# Reshaping a nanobody against an Aha1-like domain

The surface this nanobody covered combined strands bearing aromatic and polar side chains, a methionine-containing loop and neighbouring helices. It belonged to the Activator of Hsp90 ATPase homologue 1/2-like C-terminal domain-containing protein from Micrococcales. All structures and changes in binding described here came from computation, not measurement.

Target sequence: MSENHVARATVRIPAPAETVWDTLVDPEATWMMGARVSSTYVVGVPITFHGEWEGKPFEDHGEILEVDRPRRLHYTHYSPLSGQPDTPENYHHLTFTFEEHDGSTEVTLEQDGNGSPEEAEHATANWEQVLAALRDAVAPDAEAGSPT

Starting nanobody: DVQLVESGGGLVNPGGSLRLSCAASGRTFSDYIYGWFRQAPGKEREFVVAINRGGGTFDAVSLEGRFTISRDNAKNTVYLQINSLRPEDTAVYYCASGGPSSGFFLPYPSGYLYWGQGTLVTVSS

Residues are numbered sequentially along each chain, not by an antibody scheme. Each round made one replacement in the baseline, the best design up to that point, and only improvements were carried forward.

## Round 1: G99S

Gly99, in the binder's CDR3, had no stable contact with the target. The G99S variant, set against the baseline, was predicted to be an equivalent binder. The serine only grazed target Glu119, probably too little to matter.

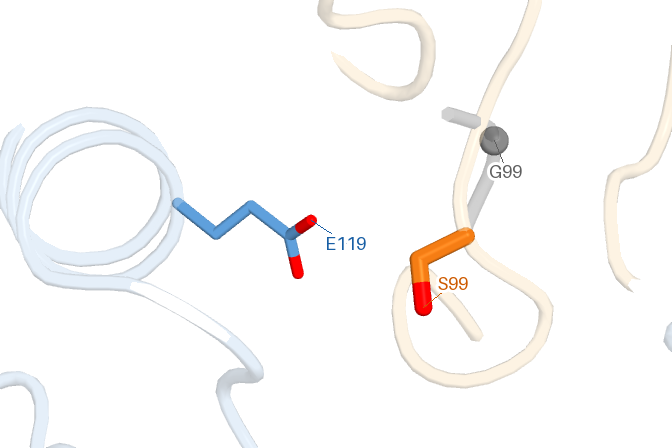
G99S near target Glu119, with the old binder overlaid on the new pose, the old residue gray, the new orange and the target blue. Dashes in these pictures mark polar contacts in a single prediction; the text counts only contacts that most of the models share.

## Round 2: S102Y

Ser102 in CDR3 lay at the edge of contact with target Asp60, His77 and Ser79. S102Y shifted predicted binding favorably and joined the baseline.

The tyrosine packed against target His77, His92, Gln111 and Trp127 and hydrogen-bonded to Gln111. Next to it, the backbone of binder Gly103 gained a hydrogen bond to target Asp60. The ring probably filled a partly aromatic pocket that serine had left vacant.

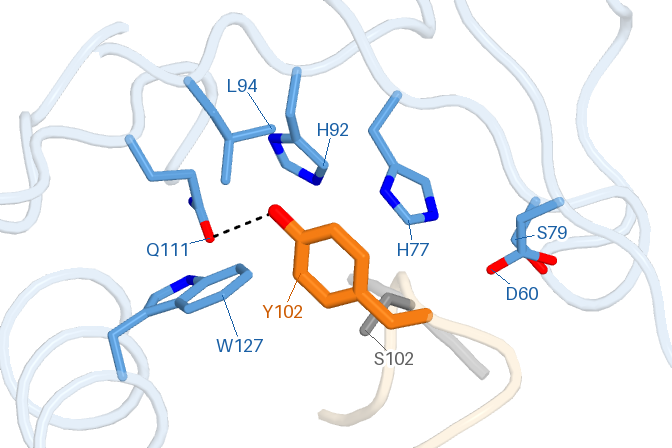
S102Y among target His77, His92, Gln111 and Trp127.

## Round 3: L113F

Leu113 in CDR3 rested against Glu118, Glu119 and His122 on a target helix. The computed effect of L113F was unfavorable for binding. Phenylalanine kept Glu119 and His122 but lost Glu118, suggesting that a flat ring fitted the helix less well than a branched chain.

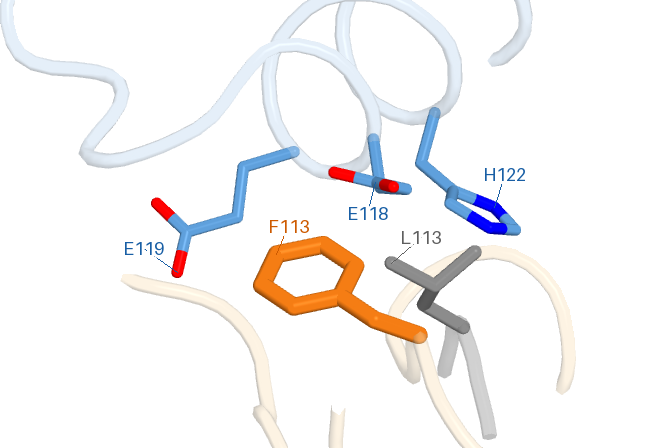
L113F beside target Glu118, Glu119 and His122.

## Round 4: L113A

Binder Leu113, with the same helix contacts, was next replaced by alanine. Under L113A, the modelled interface became weaker. Target Glu118 again fell out of contact, and gains elsewhere did not compensate. Since both a larger and a smaller residue fared worse, leucine's size and shape probably mattered.

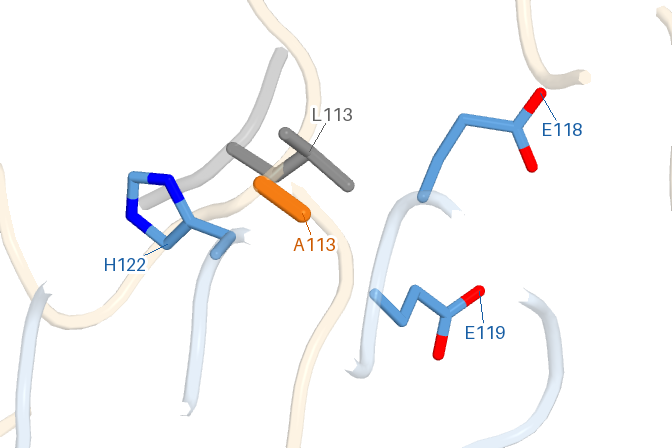
L113A beside target Glu118, Glu119 and His122.

## Round 5: P107Y

Pro107 in CDR3 lay against target Trp53. In the prediction, P107Y seemed binding-neutral, so proline stayed. Tyrosine kept the Trp53 contact and binder Tyr108 joined in, but binder Tyr102 lost its packing with target His92 and its hydrogen bond to Gln111. Gains and losses may have cancelled.

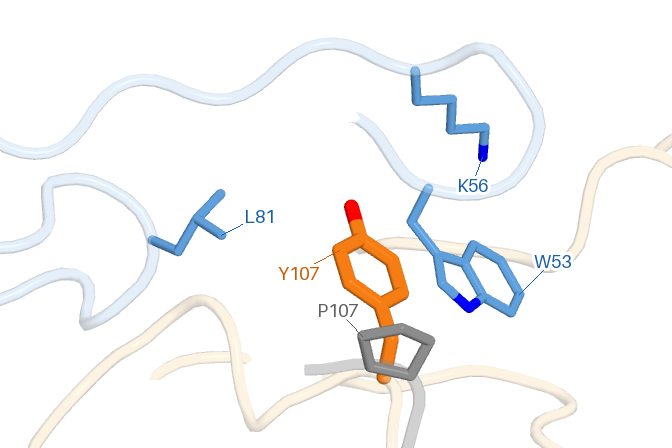
P107Y with target Trp53, Lys56 and Leu81.

## Round 6: S110N

Ser110 in CDR3 hydrogen-bonded through its backbone to target His122 and Asn126, and through its side chain to Gln129. The S110N variant was predicted to bind about as well as the baseline. Asparagine preserved all these bonds, apparently exchanging one small polar group for another without adding anything.

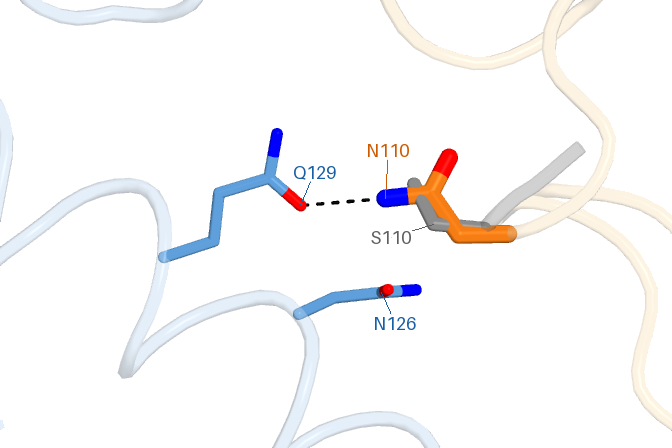
S110N near target Asn126 and Gln129.

## Round 7: S110T

Threonine next replaced binder Ser110, the partner of target His122, Asn126 and Gln129. S110T left predicted binding about where it was. The backbone bonds survived while the bond to Gln129 disappeared, which suggested that the side-chain bond contributed little.

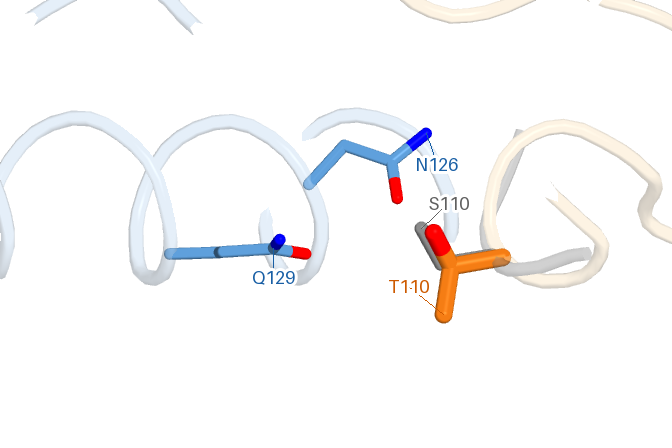
S110T near target Asn126 and Gln129.

## Round 8: L106D

Leu106 in CDR3 nestled against target Trp53 and Leu81. The computed effect of L106D was strongly unfavorable. Aspartate made no lasting target contact, and binder Ser101, Tyr108 and Ser110 also lost interactions. A carboxylate is costly to strip of water, and this hydrophobic patch probably offered nothing in return.

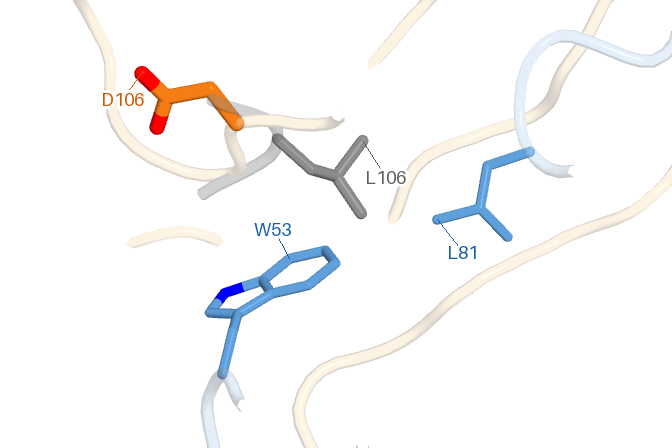
L106D with target Trp53 and Leu81.

## Round 9: R53M

Arg53 in CDR2 hydrogen-bonded to the backbone of target Ser82 and leaned on Gln84. Under R53M, the modelled interface became neither stronger nor weaker. Methionine still met Gln84 and bonded to Ser82 backbone to backbone, so the positive charge appeared dispensable.

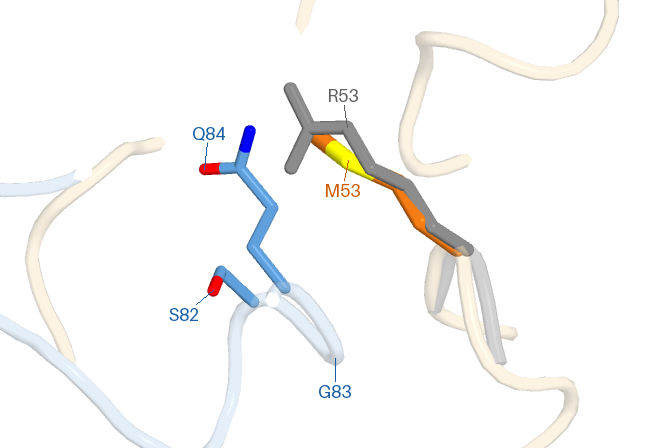
R53M alongside target Ser82, Gly83 and Gln84.

## Round 10: Y102F

Binder Tyr102 sat among target His77, His92, Gln111 and Trp127, with a hydrogen bond to Gln111. Removing its hydroxyl through Y102F seemed neutral for predicted binding, and tyrosine stayed. Phenylalanine lost the bond, kept the packing and also reached target Leu94. This pointed to the ring as the main source of the gain in round 2.

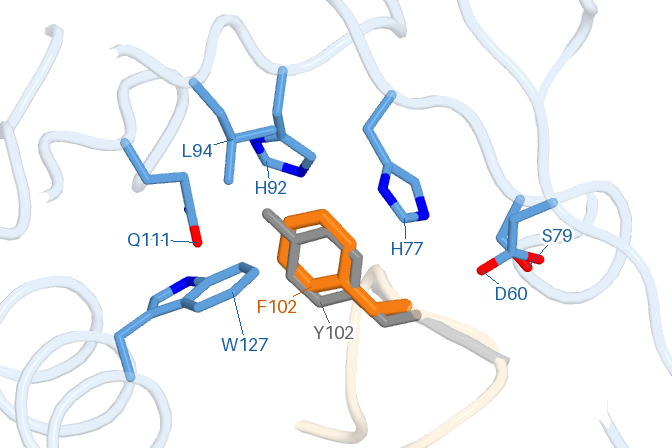
Y102F among target His77, His92, Leu94, Gln111 and Trp127.

## Round 11: N52Y

Asn52 in CDR2 hydrogen-bonded to the backbone of target Leu81 and fitted against Ser82 and Gly83. The N52Y variant was predicted to be a weaker binder than the baseline. Tyrosine touched only Leu81, without the hydrogen bond, and binder Arg53 and Phe58 lost their packing with target Gln84 and Leu81, respectively. The ring was probably too bulky for so close an approach to the target's backbone.

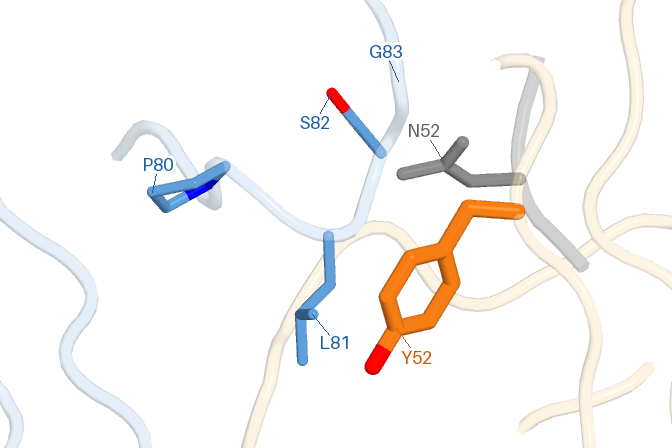
N52Y beside target Pro80, Leu81, Ser82 and Gly83.

## Round 12: G103A

Gly103 in CDR3 made a backbone hydrogen bond to target Asp60. G103A, when placed in the baseline, shifted predicted binding favorably and was carried forward alongside S102Y.

Alanine kept the bond and set its methyl group against target Phe58. It probably filled a small gap, and, being less flexible than glycine, may also have steadied the loop.

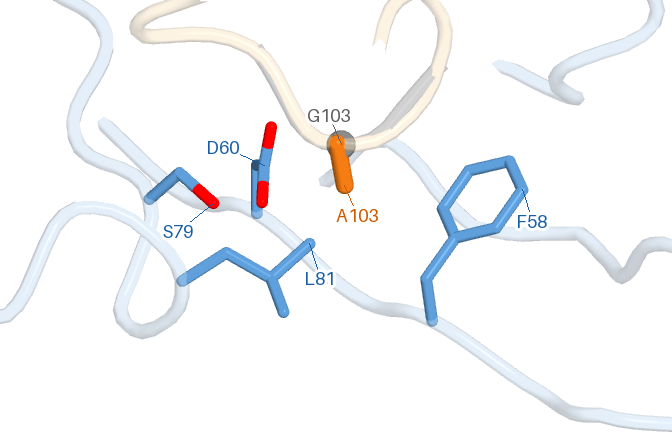
G103A with target Phe58, Asp60, Ser79 and Leu81.

## Round 13: P107Y

Binder Pro107, still against target Trp53, was again replaced by tyrosine, now with Ala103 present. The computed effect was unfavorable for binding. The Trp53 contact remained, but losses elsewhere included binder Phe104 with target Ala35 and binder Leu106 with target Leu81.

The alanine-containing loop may have been less able to adjust. A replacement that looks neutral in one baseline need not be neutral in another.

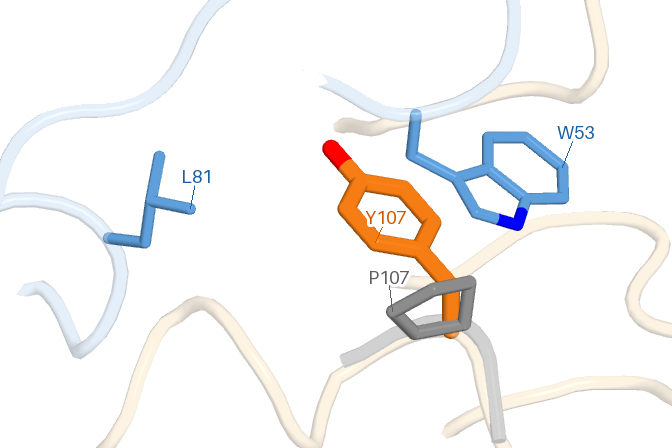
P107Y with target Trp53 and Leu81.

## Round 14: Y102N

Asparagine replaced binder Tyr102, whose ring contacted target His77, His92, Gln111 and Trp127. Under Y102N, the modelled interface became weaker. Asparagine merely brushed target Asp60, His77, Ser79 and Trp127, much like the original serine. A small polar group apparently could not substitute for aromatic packing.

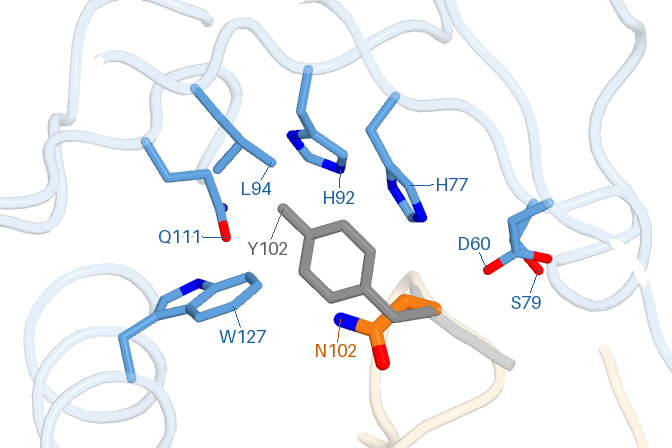
Y102N among target Asp60, His77, Ser79 and Trp127.

## Round 15: F58Y

The binder's own Phe58, in CDR2, rested on target Leu81. By prediction, F58Y seemed binding-neutral. Tyrosine kept Leu81 and also reached target Trp53; the contacts did not explain why this brought no gain.

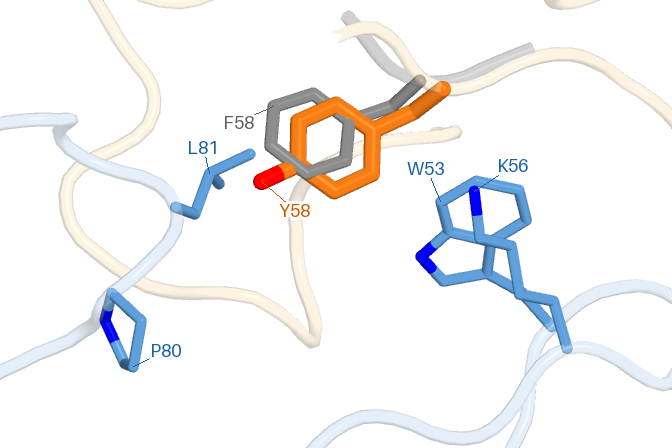
Binder F58Y near target Trp53, Lys56, Pro80 and Leu81.

## Round 16: A103K

Binder Ala103 touched target Phe58 and bonded through its backbone to Asp60. The A103K variant was predicted to be a far weaker binder than the baseline. Lysine lost both interactions and lay against target Leu81 and Ser82, forming no salt bridge with Asp60. Its binder neighbours Tyr102 and Phe104 also lost contacts. The site probably had room for a methyl group but not for a long, charged chain.

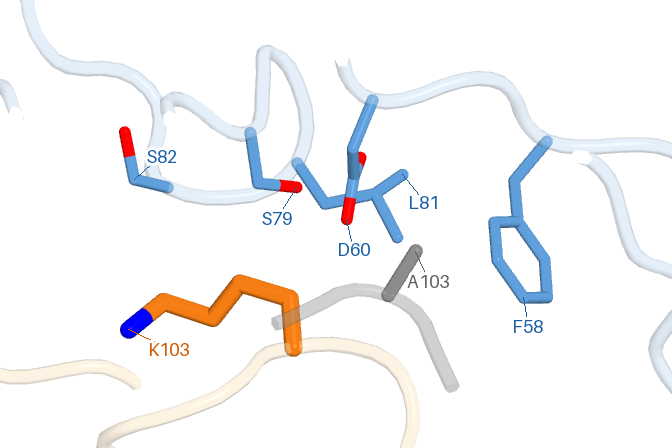
A103K with target Phe58, Asp60, Leu81 and Ser82.

## The resulting design

The best design carried S102Y and G103A. It was predicted to bind far better than the starting nanobody, and its interface was modelled with confidence.

Final sequence: DVQLVESGGGLVNPGGSLRLSCAASGRTFSDYIYGWFRQAPGKEREFVVAINRGGGTFDAVSLEGRFTISRDNAKNTVYLQINSLRPEDTAVYYCASGGPSYAFFLPYPSGYLYWGQGTLVTVSS

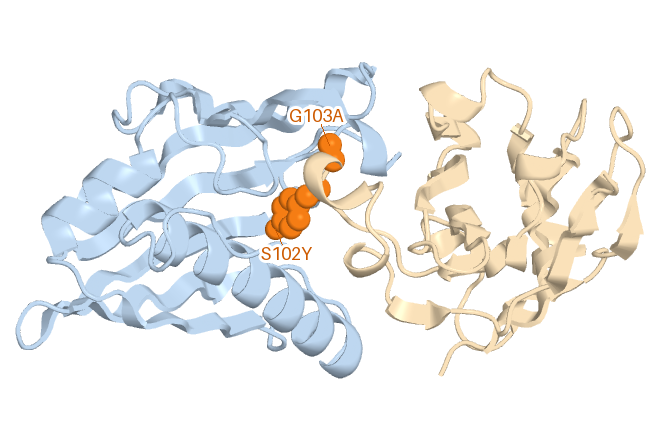
The final complex, with the target pale blue, the binder pale orange and the side chains from S102Y and G103A as orange spheres.

## What this target wants from a binder

The predictions favored an interface centred on hydrophobic packing by CDR3. Binder position 102 did best with an aromatic ring, tyrosine or phenylalanine, among target His77, His92, Gln111 and Trp127. Position 103 favored alanine against target Phe58. Leucine suited position 106, by target Leu81, and position 113, on the helix, while proline was the safer choice at 107. Binder Phe104, Phe105 and Tyr108 covered the area around target Met33, though no replacement tested them.

In CDR2, the predictions favored compact, hydrogen-bonding Asn52. Binder positions 53, 58, 99 and 110 tolerated the replacements tried without benefiting. The changes to avoid were small polar residues at 102, a bulky ring at 52, phenylalanine or alanine at 113 and, above all, charged residues in the packed centre, such as lysine at 103 or aspartate at 106.